The target is a FliH/SctL family protein from Microbacterium.

Target sequence: MSSVLDSAFTPLVVPRVGETPIDIRGEADRARTRGYADGFAEGRRIALEQAQLQQAEHEVRTHELLEAFLHERGSALRALATAQTSLEQRVSDLSMLAVERIEELALDLATSIIGTELSDPARSAAHAVRRALAEMPADRWSRVSFSEQDARVIHDEPSLADSLRGVEVTASSVVDPGGAIVEIEHGAVDTRIIQAISRAAAALSGDDEQSAEVIV

Starting binder sequence: DDDDDDDDDDDDWDELISLLREILKYVFKRIFKRSPGKDSPEAIKKFKELEKALDEIDDDDEEAIEAAKKALRIVRRIIGTVIGDDDDDED

Co-folded model of the target and the binder:
């Protein structure tokens, strides 16, 4: 199926002999046509030149607008980053206040848990002995002091008393339940509960010096 | 090179939550091993107050999170030192 008249119609027109007298008129017509063509070509050249100038001016304006937009965007992004940093600092300040409360509540909770456990005389005495032995083997002890409550339970409980065979066990009013003071040849080991809690509280207070420098 | 979904911020909170769970384990084990009595509600109440205070820390504040983790580690250590950790059965 031919989708197109595939042949271009080109009628063959050939000037006949004897039409030479028209060549003078043809010369005049061609001269007039050349005059119009020259004027049209000049007008077209001027129009193209003006269009190119307008396009160049438009391109410069467009580039200038883009550059101004990018500058304003950069300034806005910097201002937002500064505001974000300031907000983050304020939030951090409030979080550190929460940390201070957390430290206090955590110690209070630890003290409550420990106090509950040590309110049982048998558990208290077992912890006092276990904690003292964990710091130093009993063969290095010359004397150990427990609370009056713990010393009594240790005396009455064979498994605890056997752990301290050969050690002088005394009762002292300065030792809280669950604690001990162990005397050794060149000093003492102090496992009193109040001292352990005091050391934990001091460790919490030392957090302010995190940025200590490392000397290499 | 594909996405490992694991990150980063969740590890800090996971460690904080893990520390809280260890402290709660001490509360439960000591309360359950003793008759539930006059002391049990007070310890649970104090734990809930601590949990509530932790919620006030901004998730993005790494410095505050680290400070809270340090506080809970110190408290876990003192509890474990005094009353023992059930998982540390080493000779």
């Amino acid at each position: 199926m031919s989708s197109v008249l595939d042949s271009a119609f080109t009628p063959l027109v050939v000037p006949r002999v004897g039409e030479t007298p028209i060549d003078i008129r043809g010369e005049a017509d061609r001269a007039r046509t050349r005059g119009y063509a020259d004027g049209f070509a000049e007008g077209r050249r001027i129009a193209l030149e003006q269009a190119q100038l307008q396009q160049a001016e438009h391109e410069v304006r467009t580039h200038e607008l883009l550059e101004a937009f990018l500058h304003e965007r950069g300034s806005a992004l910097r201002a937002l980053a500064t505001a974000q940093t300031s907000l983050e600092q304020r939030v951090s300040d409030l979080s550190m206040l929460a940390v201070e409360r957390i430290e206090e509540l955590a110690l209070d909770l630890a003290t409550s848990i420990i106090g509950t456990e040590l309110s049982d005389p048998a558990r208290s005495a077992a912890h006092a002995v276990r904690r003292a032995l964990a710091e130093m083997p009993a063969d290095r002890w010359s004397r150990v002091s427990f609370s009056e409550q713990d010393a009594r339970v240790i005396h009455d409980e064979p498994s605890l008393a056997d752990s301290l065979r050969g050690v002088e066990v005394t009762a002292s009013s300065v030792v809280d339940p669950g604690g001990a003071i162990v005397e050794i040849e060149h000093g003492a080991v102090d496992t009193r509960i109040i001292q352990a809690i005091s050391r934990a509280a001091a460790a919490l207070s030392g957090d302010d010096e995190q940025s200590a420098e490392v000397i290499v | 090179d594909d996405d490992d979904d694991d990150d980063d911020d969740d590890d800090d909170w996971d460690e904080l939550i893990s520390l809280l769970r260890e402290i709660l384990k001490y509360v439960f084990k000591r309360i359950f091993k003793r008759s539930p009595g006059k002391d049990s509600p007070e310890a649970i109440k104090k734990f809930k107050e601590l949990e509530k205070a932790l919620d006030e820390i901004d998730d993005d504040d790494e410095e505050a999170i680290e400070a809270a983790k340090k506080a809970l580690r110190i408290v876990r250590r003192i509890i474990g030192t005094v009353i023992g950790d059930d998982d540390d059965d080493e000779d």

All structures and effects on binding described here are computed rather than measured.

Predicted binding after A53F+E56I+A64F is reduced, tentatively, so the starting design remains the running best. In binder helix 2, Phe53 leans against target Ala98, Arg101, Ile102 and Leu105, which Ala53 only grazes, while Ile56 gives up the salt bridge from Glu56 to target Arg101. In helix 3, position 64 moves from target Ser95 to Ala98, Val99 and Ile102. Binder Ile57 loses target Ile102, so the rings may displace existing packing.

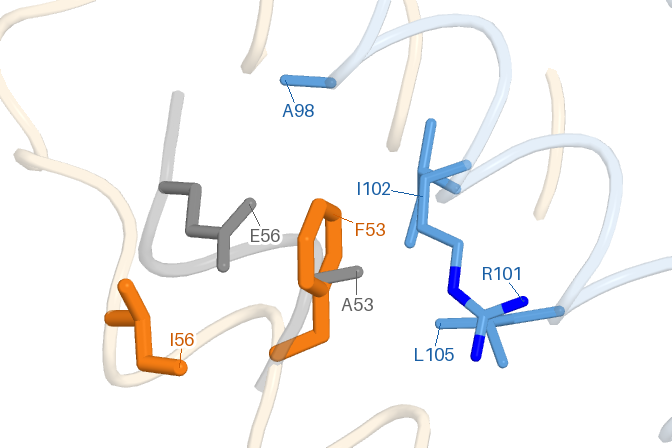
A53F+E56I near target Ala98, Arg101, Ile102 and Leu105, with old side chains gray, new ones orange and target residues blue. These views use one predicted model apiece and draw its polar contacts as dashes; only those that persist from model to model count as bonds in the text.

Applied to the starting design, E56V+A64F is predicted to be detrimental to binding and is set aside. Binder Phe64 keeps target Ser95 and adds Ala98 and Val99, but Val56 cannot bridge to target Arg101. Both variants so far combine a ring at 64 with loss of that charge pair, and neither separates the two.

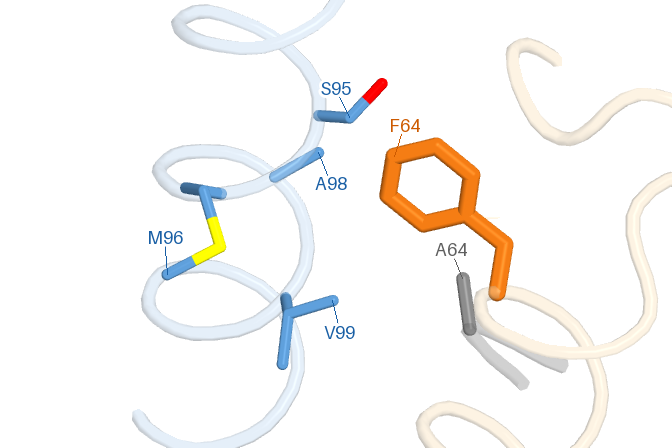
A64F with target Ser95, Met96, Ala98 and Val99.

For V75A, the predicted effect on binding is favorable, and the variant becomes the running best. In binder helix 3, alanine touches target Ala106 just as valine does. Elsewhere, binder Arg73 gains a salt bridge to target Glu209, while binder Ile74 and Ile78 reach target Ala212 and Ile215, respectively. The smaller side chain may let the helix settle more closely against the target.

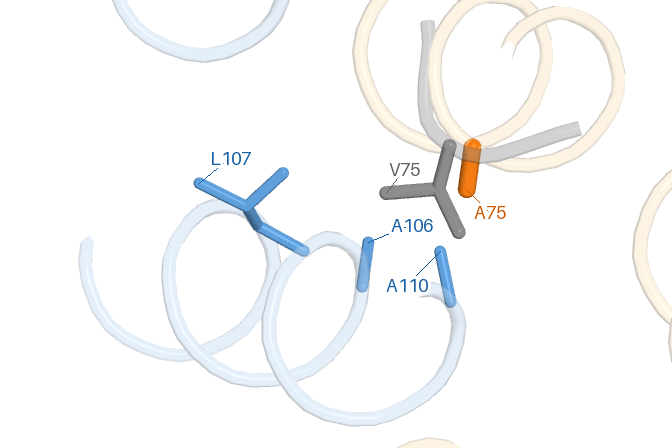
V75A with target Ala106, Leu107 and Ala110.

Predicted binding after I78E is unchanged, tentatively, and the running best stands. In helix 3, binder Ile78 rests on target Ala196 and Ile215, whereas Glu78 meets Ala200. The bridge from binder Arg73 to target Glu209 disappears, but binder Thr81 gains a backbone hydrogen bond to target Arg130. Such exchanges may offset the cost of a charge beside nonpolar residues.

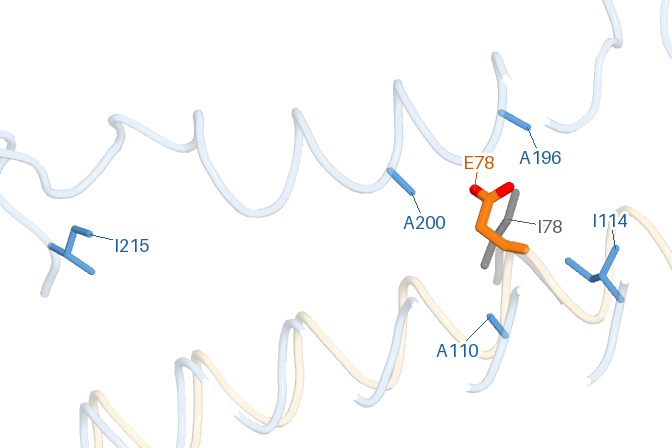
I78E with target Ala110, Ile114, Ala196, Ala200 and Ile215.

Applied to the running best, V82R is predicted to be severely detrimental to binding and is dropped. Binder Val82, in helix 3, nestles against target Ile114 and Ile193 and makes a backbone hydrogen bond to target Arg130. With arginine, the binder cannot be placed reliably. A long cationic side chain probably fits poorly in a hydrophobic site bordered by another arginine.

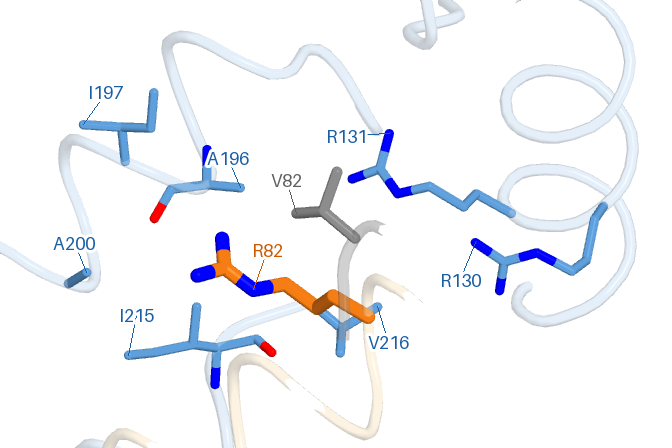
V82R overlaid on the earlier pose, with target Arg130, Arg131, Ala196, Ile197, Ala200, Ile215 and Val216.

For I57S+T81F, the predicted effect on binding is strongly unfavorable, and the pair is discarded. Binder Ile57, in a loop, contacts target Ile102, and binder Thr81, in helix 3, contacts target Val216. The variant has no dependable binding orientation. Serine removes hydrophobic surface and phenylalanine adds bulk, so either could be responsible.

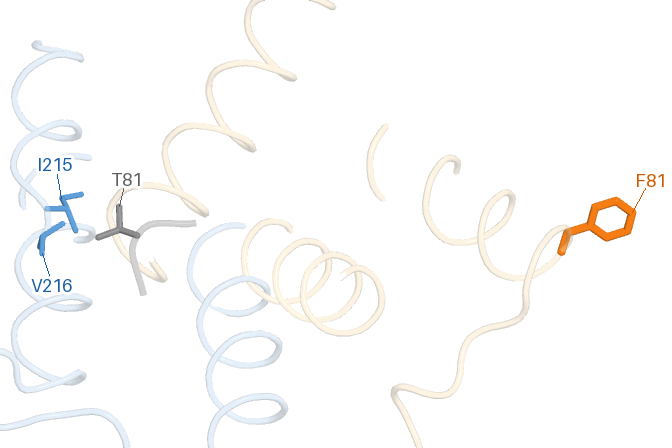
T81F overlaid on the earlier pose, with target Ile215 and Val216.

Predicted binding after E49M is about the same, and the substitution is not kept. In binder helix 2, methionine preserves the contact of Glu49 with target Leu105 but forfeits its salt bridge to target Arg101. That charge pair appears dispensable when nonpolar contact remains.

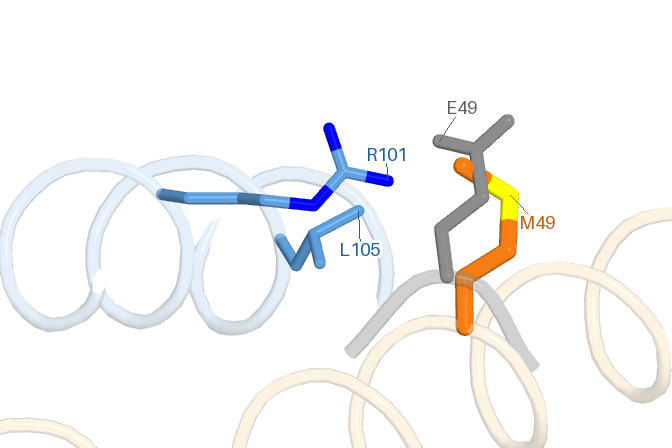
E49M with target Arg101 and Leu105.

Applied to the running best, R30K+K70L+I83R is predicted to be highly detrimental to binding and goes no further. Binder Arg30, in helix 1, forms a salt bridge with target Glu117. In helix 3, Lys70 hydrogen-bonds to the backbone of target Ala203 and Gly206, and Ile83 lies against target Ile114 and Glu117. The variant's placement is uncertain. Leucine cannot donate those side-chain bonds, and Arg83 brings charge to a partly hydrophobic site, but no single cause is isolated.

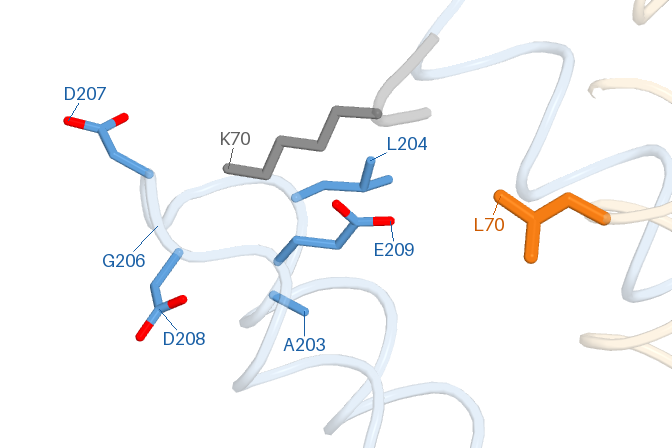
K70L overlaid on the earlier pose, with target Ala203, Leu204, Gly206, Asp207, Asp208 and Glu209.

For E56N, the predicted effect on binding is neutral, leaving the running best in place. In this background, binder Glu56 no longer bridges to target Arg101 and only brushes target Ser95 and Ala98. Asparagine likewise skims Ala98, so there seems to be little to lose.

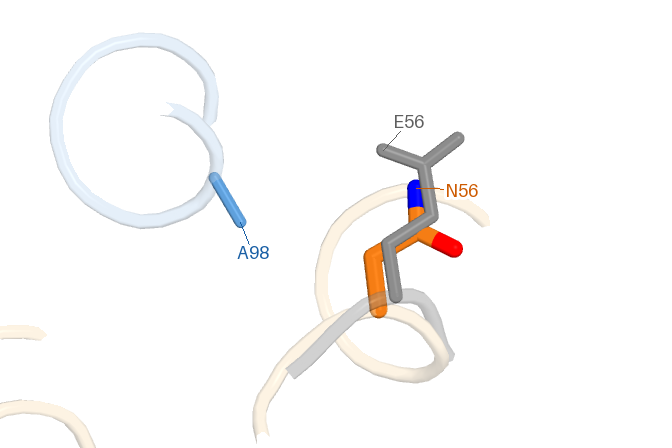
E56N with target Ala98.

Predicted binding after F47Y+A64H is sharply reduced, and neither substitution is retained. Binder Phe47, in helix 2, sits against target Leu109, while binder Ala64 lightly meets target Ser95 and Val99. No trustworthy complex emerges. The added hydroxyl may suit the leucine poorly, or histidine may crowd position 64, where every ring tried belongs to a poorer variant.

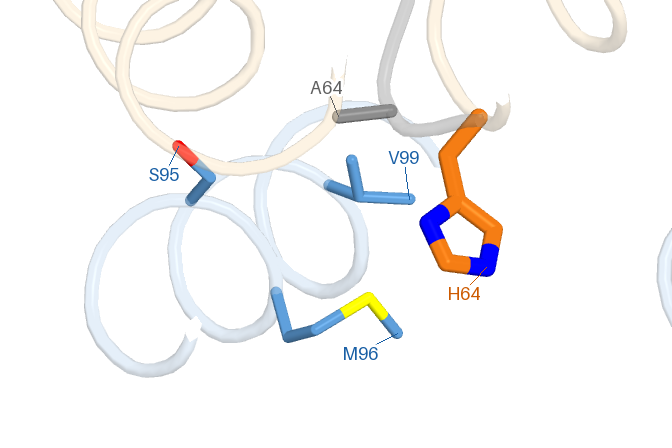
A64H overlaid on the earlier pose, with target Ser95, Met96 and Val99.

Applied to the running best, K38I is predicted to be neutral for binding and is not adopted. Binder Lys38, in a loop, has only marginal contact with target Ser119 and Asp120, and isoleucine finds no lasting partner. The position appears peripheral.

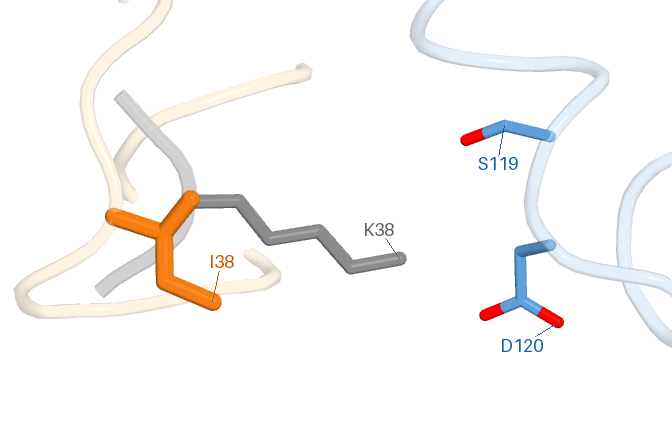
K38I with target Ser119 and Asp120.

For I23V+S35I+K70L, the predicted effect on binding is strongly unfavorable, and the running best holds. Binder Ile23, in helix 1, contacts target Leu109, and the binder's loop residue Ser35 hydrogen-bonds to target Arg123. The variant shortens the first and strips the hydrogen-bonding groups from both Ser35 and Lys70, and its position on the target is unresolved. K70L recurs in a large setback, which casts suspicion on it without isolating it.

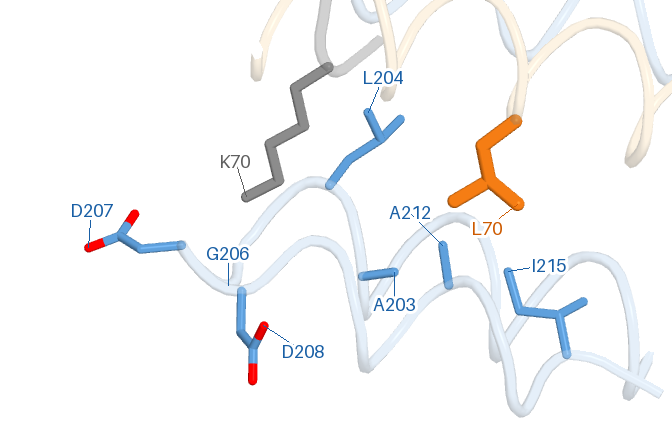
K70L overlaid on the earlier pose, with target Ala203, Leu204, Gly206, Asp207, Asp208, Ala212 and Ile215.

Predicted binding after A43M+A67R is improved, tentatively, and this variant becomes the running best. In binder helix 2, Ala43 scarcely reaches target Leu109 and Ser112, whereas methionine extends onto Ser112 and Ile113. In helix 3, Arg67 keeps the alanine's contact with target Val99 and adds a salt bridge to target Glu103. Both long, flexible side chains plausibly help, although their contributions are not separated.

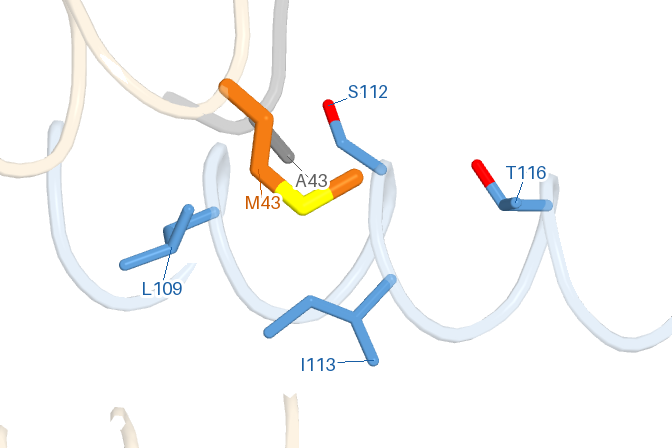
A43M with target Leu109, Ser112, Ile113 and Thr116.

Applied to the new running best, K46E+A75L is predicted to be severely detrimental to binding and is abandoned. Binder Lys46, in helix 2, forms a salt bridge with target Asp108 and a hydrogen bond with Ser112. Glutamate keeps the hydrogen bond and touches target Leu109, but loses the bridge. Binder position 75 moves from target Ala106 to Ala110, the whole binder shifts, and contacts with target Arg101 and Val91 are lost. Charge repulsion and crowding are both plausible, the latter consistent with the gain from V75A.

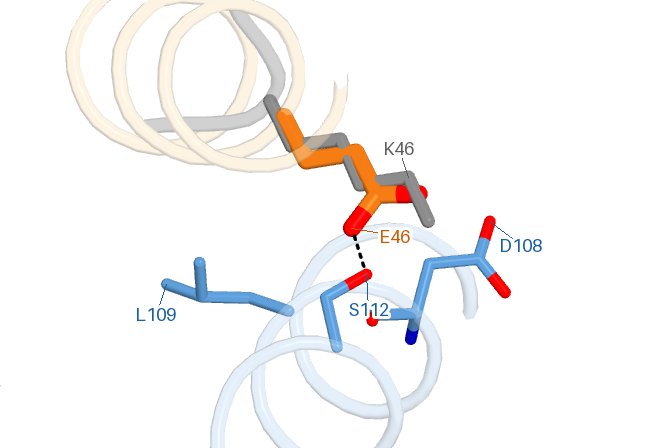
K46E with target Asp108, Leu109 and Ser112, showing the old binder overlaid on the new pose.

For F28L+I78L+T81D, the predicted effect on binding is favorable, and all three substitutions pass into the running best. Binder position 28, in helix 1, has no persistent target contact before or after. Binder Leu78 keeps the isoleucine's contacts with target Ile114, Ala196 and Ile197 and adds Ala200. The backbone hydrogen bond from binder position 81 moves from target Arg130 to Arg131. A closer nonpolar fit or an acid near these arginines may help, but the credit cannot be assigned.

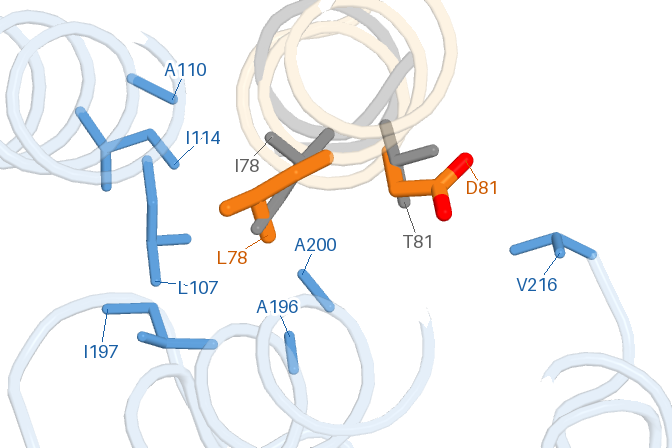
I78L+T81D with target Leu107, Ala110, Ile114, Ala196, Ile197, Ala200 and Val216.

Predicted binding after E63Q is essentially unchanged, so glutamate stays. Binder Glu63, in helix 3, touches target Met96, and glutamine does not maintain that contact, which suggests that it contributes little.

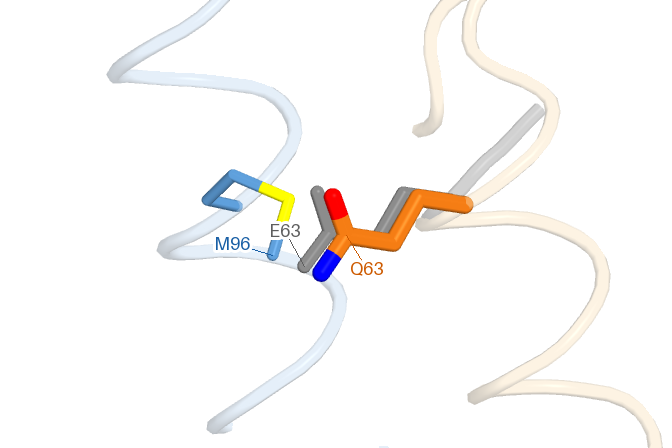
E63Q with target Met96.

Applied to the running best, E63M+R67Y is predicted to be neutral for binding and is not carried forward. Binder Met63 also loses target Met96. Binder Tyr67 covers target Met96 and Val99 but gives up the arginine's salt bridge to Glu103. Aromatic packing may compensate for the lost charge pair.

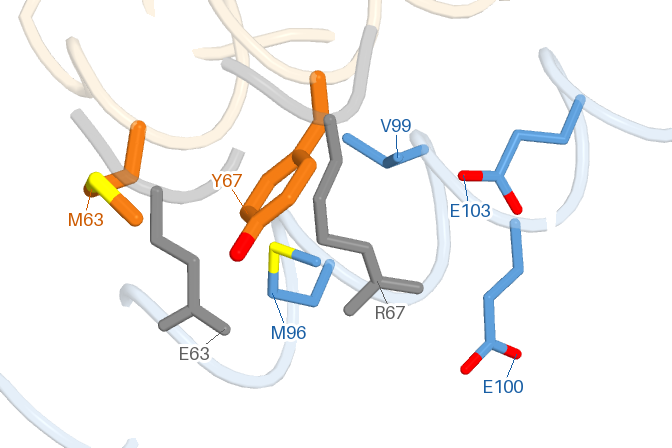
E63M+R67Y with target Met96, Val99, Glu100 and Glu103.

The best design overall carries F28L+A43M+A67R+V75A+I78L+T81D. Its predicted binding is far better than that of the starting design, and its interface is modelled with confidence.

Final binder sequence: DDDDDDDDDDDDWDELISLLREILKYVLKRIFKRSPGKDSPEMIKKFKELEKALDEIDDDDEEAIERAKKALRIARRLIGDVIGDDDDDED

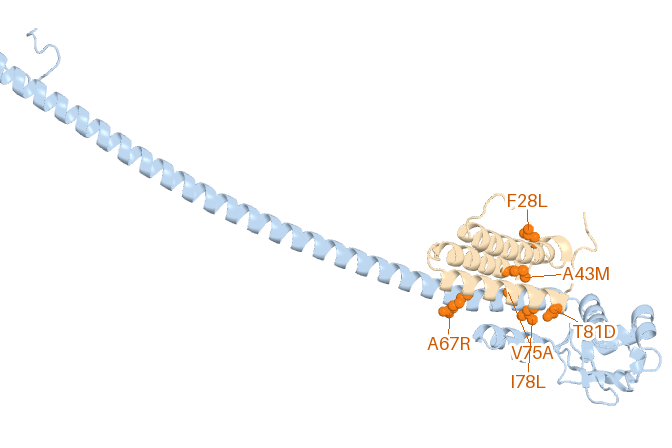
The final complex, with the target pale blue, the binder pale orange and side chains that differ from the start as orange spheres.

Against this target, the predictions favor nonpolar side chains along the helical face formed by target Ile102, Leu105, Leu109 and Ile113, supplied by binder Ile23, Val27, Met43, Phe47, Leu50, Leu54 and Ile57. Binder Ile74, Leu78, Ile79, Val82 and Ile83 extend this surface across target Ile114 and the helix running from Ile193 to Leu204. Position 75 does best with a small residue, and position 82 with compact, hydrophobic valine rather than arginine.

Around this core, the favored design pairs binder Arg30, Lys46 and Arg67 with target Glu117, Asp108 and Glu103, respectively, and keeps binder Lys70 as a donor to the target backbone. Binder positions 38, 49, 56 and 63 tolerate the single substitutions tried, and tyrosine is tolerated at 67 alongside Met63. Besides arginine at 82, the predictions argue against rings at 64, leucine at 70 or 75, and charge reversal at 46, although these last warnings rest on combined substitutions.